Binder variants against an Immunity protein 30 domain-containing protein

The target is an Immunity protein 30 domain-containing protein from Bacillales, possibly a single domain of it.

Target sequence: MDINEIENLPDRIPTLISMFQNALDQFKNNKIEKDSFLLILSQLTDRQVMTYELLRSDIRNDIDRTLSRLWNTDSYDEVDIILSIVVNLGLEICFNKIKESLEYYKDIDKSILDEIQETIDEVGENISNPYYSLEKFK

Starting binder sequence: SIRVPLRARRYMAAIAPELYFEISPYIQYLSYGSRMSKERIEEVKKKYKIEDVKKILEEILEKMKNNPNVDPEVIKMLEEIIKKFDQ

Structure prediction before any mutation:
Amino acid sequence: MDINEIENLPDRIPTLISMFQNALDQFKNNKIEKDSFLLILSQLTDRQVMTYELLRSDIRNDIDRTLSRLWNTDSYDEVDIILSIVVNLGLEICFNKIKESLEYYKDIDKSILDEIQETIDEVGENISNPYYSLEKFK
Amino acid sequence: SIRVPLRARRYMAAIAPELYFEISPYIQYLSYGSRMSKERIEEVKKKYKIEDVKKILEEILEKMKNNPNVDPEVIKMLEEIIKKFDQ
Repeated sequence: MDINEIENLPDRIPTLISMFQNALDQFKNNKIEKDSFLLILSQLTDRQVMTYELLRSDIRNDIDRTLSRLWNTDSYDEVDIILSIVVNLGLEICFNKIKESLEYYKDIDKSILDEIQETIDEVGENISNPYYSLEKFK
Repeated sequence: SIRVPLRARRYMAAIAPELYFEISPYIQYLSYGSRMSKERIEEVKKKYKIEDVKKILEEILEKMKNNPNVDPEVIKMLEEIIKKFDQ
């Protein structure tokens, strides 16, 4: 899937669901690497946020489990992109794992630690509703 | 390089979704370019001119300033990001 396809997507939710499924299938079948998978998910997530609707729960749960396995605190760019997807899709399991990282991993780079902490502070207890802090701007 | 914090990206997408969507591939390049293929980087650089991206960010900034619910801290974040486009 190339970026032009994502940029030209219609505002139809069934099309987004099938693209999320395709990205997951390609990654699970080793057709795309982790970096490509995260970049595609990030763009699809931006489009999903524009709908102000939650992604269908089975797809959201599959993404949640997949990102939970990929989560690490070694790279700022990777942390930033995973945090973005987690918060914008309301991924509760991965978000809880991210919070636990602050207690278990003592060698986290300061810039990474600050990004994680800022995200936790902004989300608070509202991870399940990615639109909670954004509704005031509609 | 120019990093755009997650909080700023979420606010831009919520306040000015059409403007943000237009430039979001360039914002992704700024944050994650080291993880993109050479072909992808060339595609983004060919499609987007830095001056045009800056103008759109300034339009988003104006929308944020006109919205009383936007934290001044986020407005300041976006102002600092836009300044980096002059370097």

Every structure and binding outcome here is predicted by computation, not measured.

1. The variant with binder serine 31 to asparagine shows a large gain in predicted affinity over the starting design. Both side chains, in helix 2, only graze target Asp77 and Asp80. Elsewhere, binder Arg3 gains a salt bridge to target Asp80 and binder Arg35 gains one to target Asp77, while binder Ser34 and Met36 lose contacts. Better charge pairing may contribute, but the contacts at position 31 do not explain the gain. This becomes the best design so far.

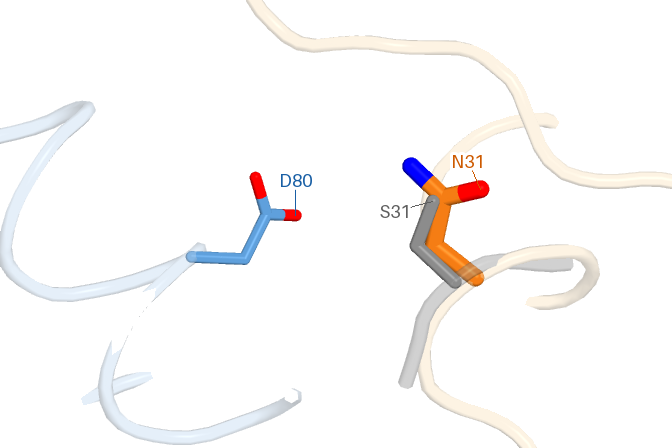
Serine 31 to asparagine beside target Asp80, with the old side chain in gray, the new one in orange and the target in blue. Throughout, dashed lines are the polar contacts of just the one model drawn; the text follows the consensus of the predictions, so the two can differ.

2. When serine 34 to arginine is introduced into the best design so far, predicted binding holds steady. In helix 2, the serine's faint contact with target Asp77 becomes a salt bridge. The new pair may only repay the cost of taking both charges out of water and ordering a long side chain. Ser34 stays.

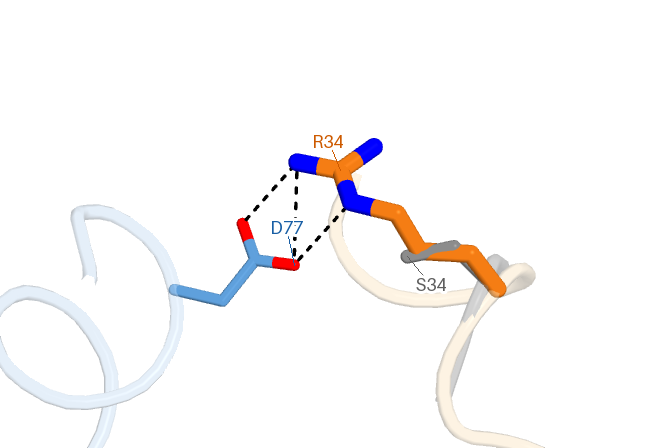
Serine 34 to arginine, with target Asp77.

3. The complex with the binder bearing tyrosine 32 to phenylalanine is predicted to be about as tight as with the best design so far. Either ring, in helix 2, lies against target Leu39, Asp77, Asp80 and Ile81. Removing the hydroxyl removes the hydrogen bond to target Asp80, which therefore seems dispensable. The swap is not kept.

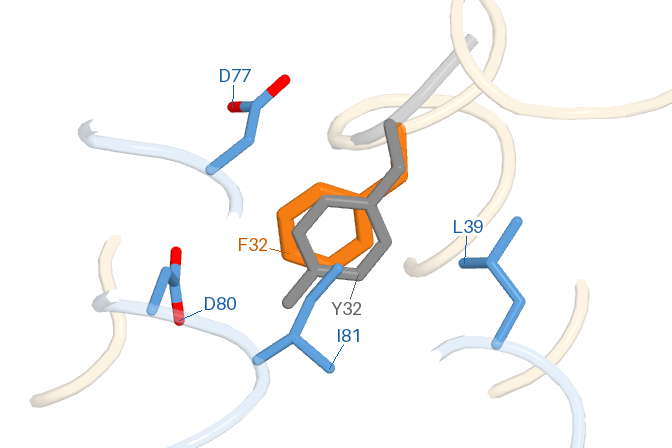
Tyrosine 32 to phenylalanine among target Leu39, Asp77, Asp80 and Ile81.

4. Swapping glutamine 28 to glycine yields a binder expected to grip the target less firmly than the best design so far. The glutamine, in helix 2, rests against target Gln43, whereas glycine makes no lasting contact. The lost packing and glycine's tendency to loosen a helix are both plausible causes, and new contacts from binder Arg10, Ser34 and Met36 do not make up the difference. The swap is dropped.

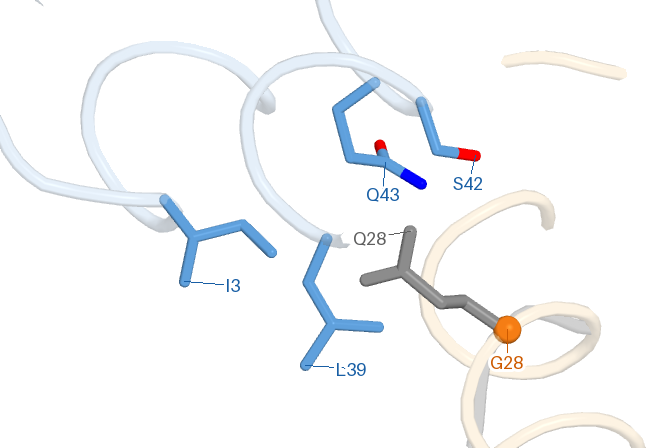
Glutamine 28 to glycine, with target Ile3, Leu39, Ser42 and Gln43.

5. If the binder undergoes the swap of asparagine 67 to leucine, its complex is predicted to form about as readily. This loop position only brushes target Phe137 with either residue, so the added hydrophobic surface probably finds little to cover. Several contacts shift elsewhere without net effect, and Asn67 stays.

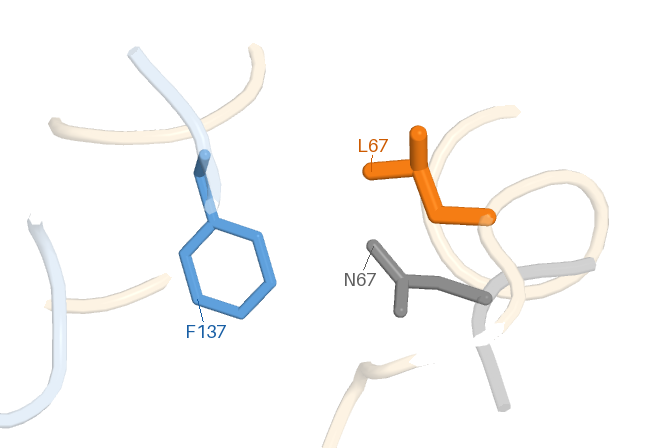
Asparagine 67 to leucine near target Phe137.

6. The variant with tyrosine 32 to isoleucine shows a loss in computed affinity. Isoleucine still meets target Leu39, Asp77 and Ile81, but neither packs against target Asp80 nor hydrogen bonds to it. Binder Arg3 and Arg35 also lose salt bridges to target Asp80 and Asp77, respectively, although new hydrogen bonds appear elsewhere. Since phenylalanine is tolerated, the likely requirement is the reach and flat face of an aromatic ring. Tyr32 stays.

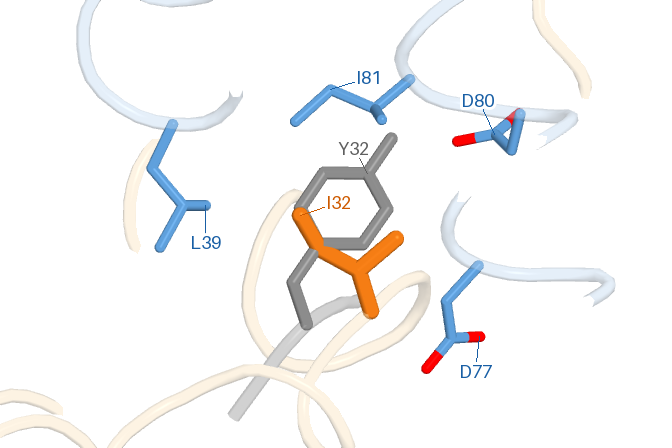
Tyrosine 32 to isoleucine among target Leu39, Asp77, Asp80 and Ile81.

7. When arginine 7 to glutamate is introduced, predicted binding declines sharply. The arginine, in helix 1, forms a salt bridge with target Glu122, and the swap puts a negative charge beside that same carboxylate. Turning attraction into repulsion probably drives the loss in this design, though the cost may depend on the rest of the interface. The swap is dropped.

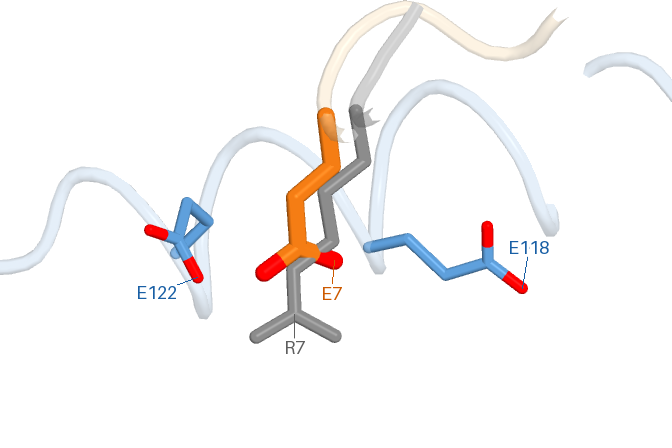
Arginine 7 to glutamate, with target Glu118 and Glu122.

8. The modelled complex with the binder bearing alanine 13 to leucine is likely tighter than with the best design so far. The alanine, in helix 1, has no stable contact with the target, while leucine reaches target Asp46, Val49 and Met50. Covering this partly hydrophobic patch is the likeliest source of the gain. Elsewhere, binder Arg10 and Ser34 gain hydrogen bonds and binder Arg3 loses its bridge to target Asp80. Leu13 is carried forward alongside Asn31.

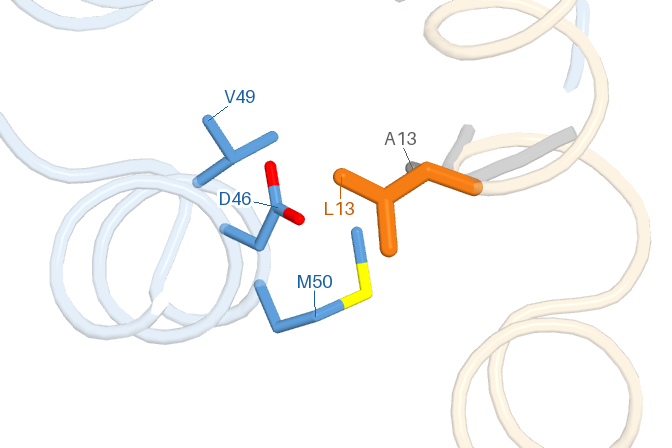
Alanine 13 to leucine, with target Asp46, Val49 and Met50.

9. Swapping proline 17 to tyrosine yields a binder predicted to grip the target far less firmly. The proline, early in helix 2, sits against target Met50. The variant cannot be placed reliably on the target, so there are no new contacts to interpret. The bulky ring may not fit, or proline may be needed to shape the start of the helix. Pro17 stays.

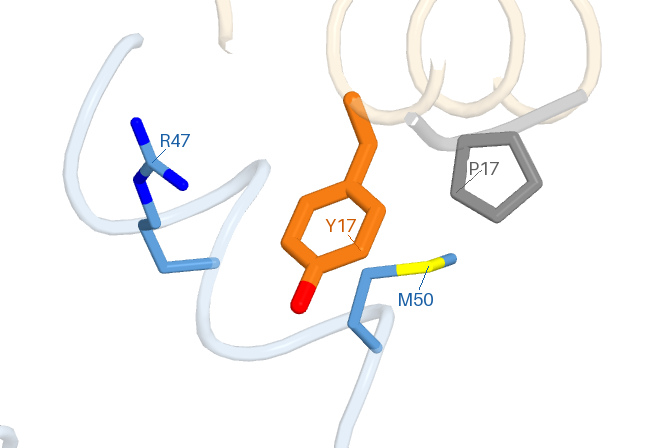
Proline 17 to tyrosine, overlaid on the earlier design's pose, with target Arg47 and Met50.

10. If the binder takes arginine 3 to histidine, its complex is expected to form about as readily. In the N-terminal loop, the arginine leans on target Tyr76 and pairs with target Asp77. Histidine keeps the packing and trades the salt bridge for a hydrogen bond to target Tyr76. Either the trade is even or neither interaction matters much. The swap is not kept.

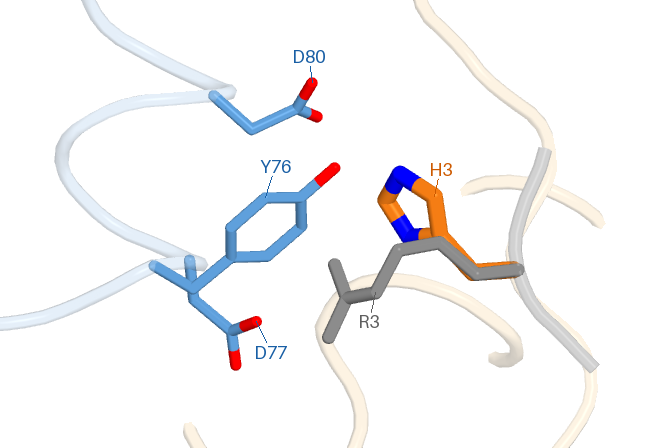
Arginine 3 to histidine, with target Tyr76, Asp77 and Asp80.

11. The variant with arginine 3 to alanine shows essentially no change in predicted affinity. Alanine gives up the contacts with both target Tyr76 and Asp77. Together with the histidine result, this suggests that position 3 contributes little, perhaps because the chain end is mobile. The best design so far is unchanged.

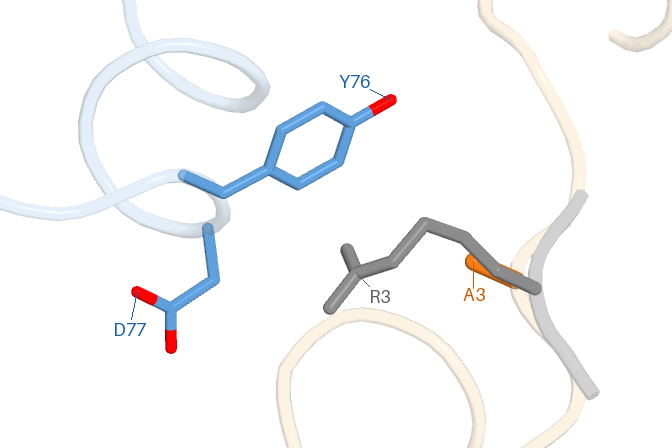
Arginine 3 to alanine, with target Tyr76 and Asp77.

12. When arginine 10 to phenylalanine, arginine 35 to tryptophan and methionine 77 to asparagine are introduced together, predicted binding holds steady. In helix 1, binder Phe10 lies against target Ser133 and Leu134, without the arginine's hydrogen bonds to target Asn88, Ser133 and the Pro130 backbone. In helix 2, binder Trp35 replaces salt bridges to target Asp35 and Glu78 with broad packing that takes in target Leu38, Leu39 and Ile81. Binder position 77, in helix 5, loses a marginal contact with target Glu118. Gains and losses may cancel, but they cannot be separated here. None of the swaps is kept.

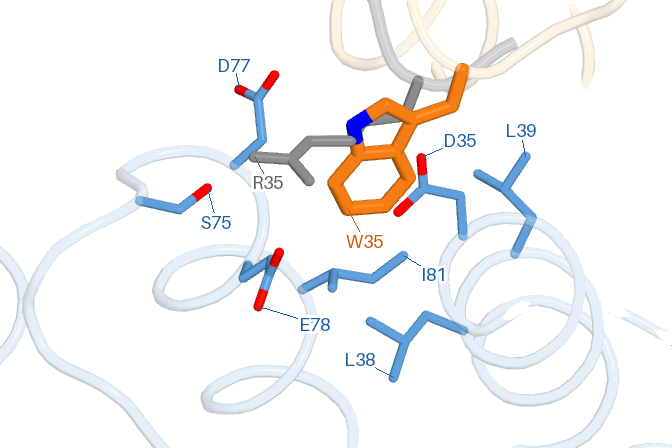
Arginine 35 to tryptophan, with target Asp35, Leu38, Leu39, Asp77, Glu78 and Ile81.

13. The complex with the binder bearing isoleucine 15 to valine, glutamine 28 to tyrosine and arginine 35 to leucine is predicted to be tighter than with the best design so far. Binder Val15, in helix 1, touches target Phe137 as isoleucine does. Where binder Gln28 meets target Leu39 and Gln43, the tyrosine lies along target Ser42 and Gln43, hydrogen bonding to their backbones and to the side chains of target Ser42 and Asp46. Binder Leu35 gives up the arginine's salt bridges and its hydrogen bond to target Ser75, and adds nonpolar contact with target Leu39 and Ile81. Positions 28 and 35 change their contacts most, but no single swap can be credited. All three are carried forward.

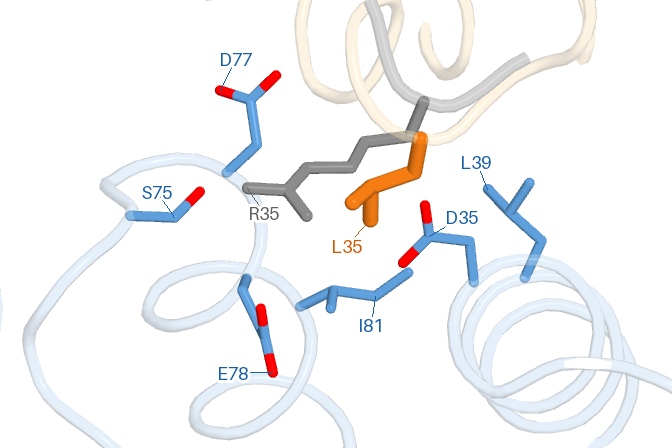
Arginine 35 to leucine, with target Asp35, Leu39, Ser75, Asp77, Glu78 and Ile81.

14. Combining serine 1 to glycine, serine 34 to proline and valine 44 to isoleucine yields a binder expected to grip about as firmly as the best design so far. Binder positions 1, at the N-terminus, and 44, in helix 3, make no lasting target contact before or after. Binder Pro34 rests against target Asp77 but cannot donate the serine's side-chain or backbone hydrogen bonds to it, which suggests that these are not essential. The swaps are set aside.

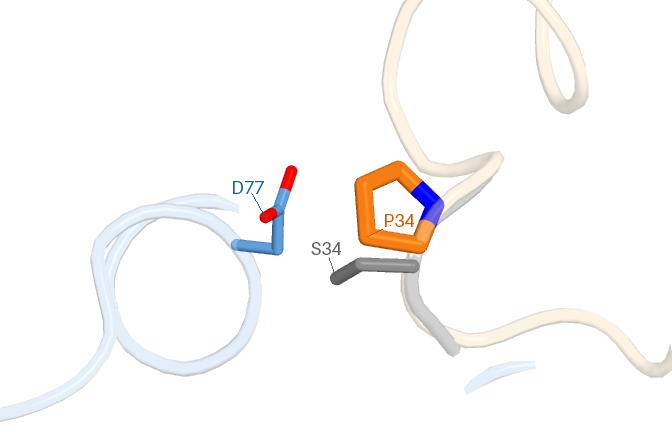
Serine 34 to proline beside target Asp77.

15. If the binder takes arginine 7 to lysine, serine 34 to arginine and leucine 35 to phenylalanine, its complex is predicted to form about as readily. Binder Lys7 preserves the packing and salt bridge with target Glu122. Binder Arg34 loses the serine's hydrogen bonds and this time only skims target Asp35 and Asp77. Binder Phe35 covers the same patch as leucine and adds target Glu78. The conserved chemistry at positions 7 and 35 may explain why so little changes. None is kept.

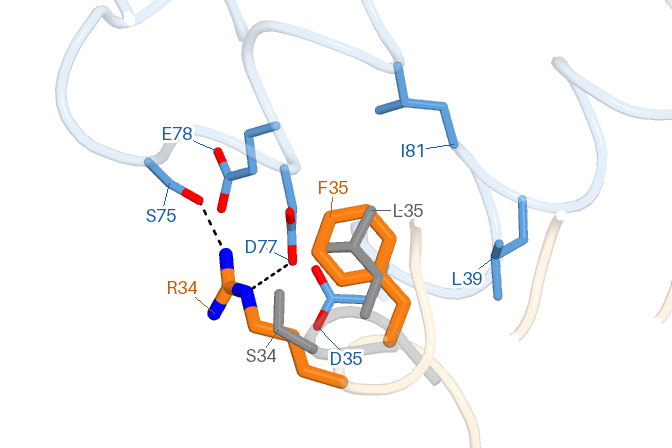
Leucine 35 to phenylalanine and serine 34 to arginine, with target Asp35, Leu39, Asp77, Glu78 and Ile81.

16. The variant with arginine 7 to glutamate, valine 15 to threonine and leucine 35 to phenylalanine shows no real change in computed affinity. Binder Glu7 again faces the like charge of target Glu122, yet the large penalty of variant 7 is absent. Binder Thr15 still touches target Phe137, and binder Phe35 extends its packing to target Leu38 and Glu78. Binder Arg9 moves its salt bridge from target Asp80 to Asp46, which binder Tyr20 now also contacts. These changes, or the swaps kept since variant 7, may cushion the repulsion, but the contacts do not settle which. The variant is not carried forward.

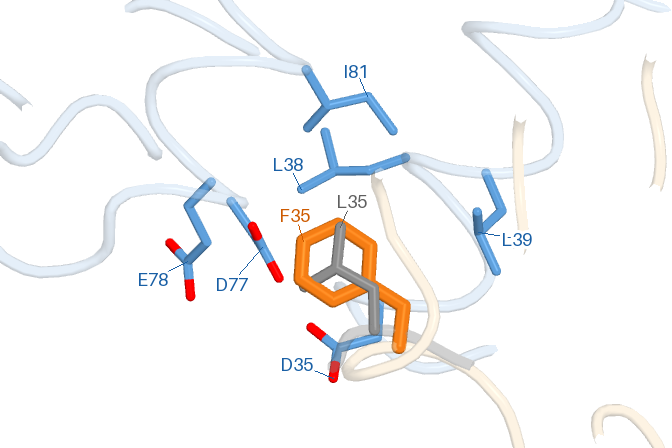
Leucine 35 to phenylalanine, with target Asp35, Leu38, Leu39, Asp77, Glu78 and Ile81.

17. When leucine 13 to valine is introduced, modelled binding holds steady. The shorter side chain keeps contact with target Val49 but no longer reaches target Asp46 or Met50, while binder Arg3 and Arg9 change salt-bridge partners. Read with variant 8, this suggests that reaching target Val49 may be enough, although the surrounding designs differ. Leu13 stays.

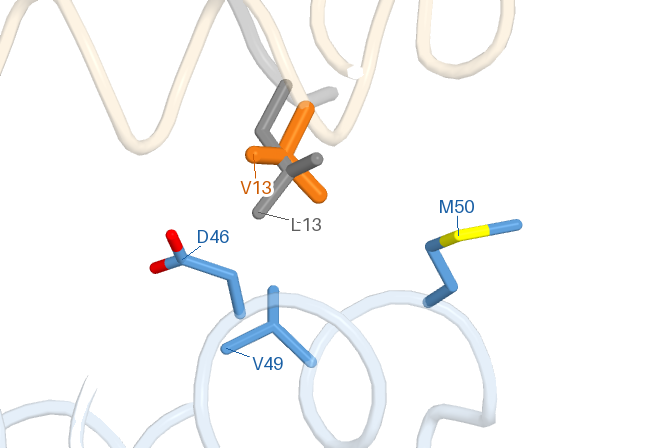
Leucine 13 to valine, with target Asp46, Val49 and Met50.

18. The predicted complex with the binder bearing asparagine 69 to serine is likely no tighter or looser than with the best design so far. In this loop, serine retains the packing against target Lys136 and Phe137 and the hydrogen bond from its own backbone to that lysine. The asparagine's bond to the target Lys136 backbone is lost, apparently at little cost. The swap is not kept.

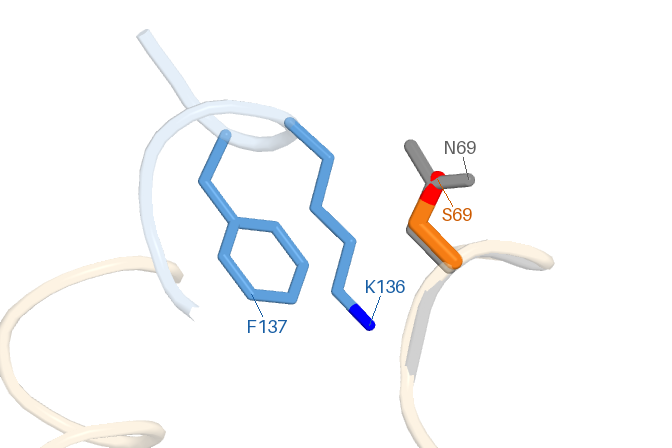
Asparagine 69 to serine, with target Lys136 and Phe137.

19. Combining arginine 3 to lysine, proline 25 to methionine and arginine 40 to glutamate yields a binder predicted to grip about as firmly as the best design so far. Binder Lys3 holds on to target Tyr76 and Asp77 but not Asp80. In helix 2, binder Met25 loses the proline's contact with target Glu7 and only grazes target Gln43. In helix 3, binder Glu40 loses the arginine's hydrogen bond to target Asn4 and salt bridge to target Glu7. Binder Tyr28 also parts from target Ser42. These contacts may be minor, or new ones from binder Tyr20, Asn31 and Tyr32 may offset them. None of the swaps is kept.

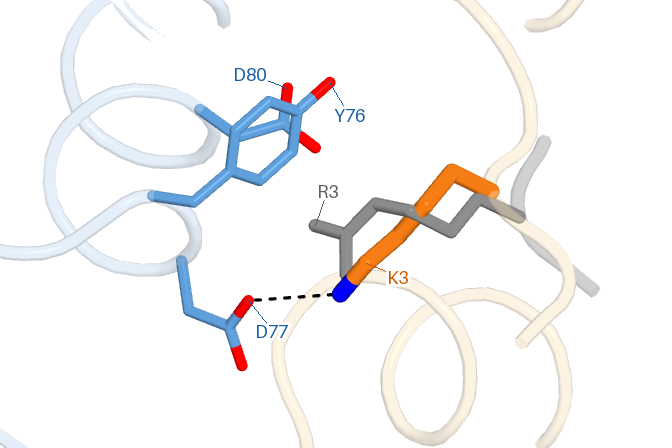
Arginine 3 to lysine, with target Tyr76, Asp77 and Asp80.

The best design overall is variant 13, which has a confidently modelled interface and is predicted to bind far better than the start. It carries alanine 13 to leucine, isoleucine 15 to valine, glutamine 28 to tyrosine, serine 31 to asparagine and arginine 35 to leucine.

Final binder sequence: SIRVPLRARRYMLAVAPELYFEISPYIYYLNYGSLMSKERIEEVKKKYKIEDVKKILEEILEKMKNNPNVDPEVIKMLEEIIKKFDQ

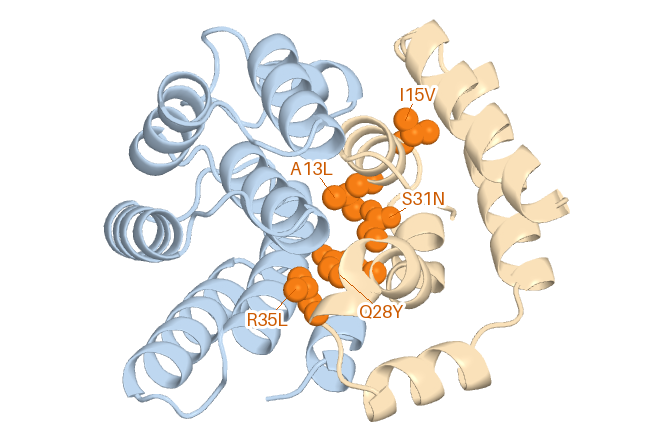
The whole final complex, with the target in pale blue, the binder in pale orange and the side chains that differ from the start as orange spheres.

The predictions favor an interface carried by binder helices 1 and 2. On helix 1, they favor a nonpolar residue at position 13 that reaches target Val49, and arginine or lysine at position 7 opposite target Glu122. On helix 2, they favor proline at 17 against target Met50, an aromatic ring at 32 over target Asp80 and Ile81, and asparagine at 31, whose large benefit remains unexplained. Tyrosine at 28, along target Ser42 and Gln43, and leucine at 35, against target Leu39 and Ile81, are favored as part of a group with valine at 15, and phenylalanine also appears acceptable at 35.

Binder positions 3, 34, 67 and 69 tolerate the swaps tried, and adding or removing a polar contact there does little to predicted binding. The swaps to avoid are tyrosine at 17, glycine at 28 and isoleucine at 32. Glutamate at 7 is a risk, with a large predicted cost alone in one design and no net cost alongside other swaps in a later one.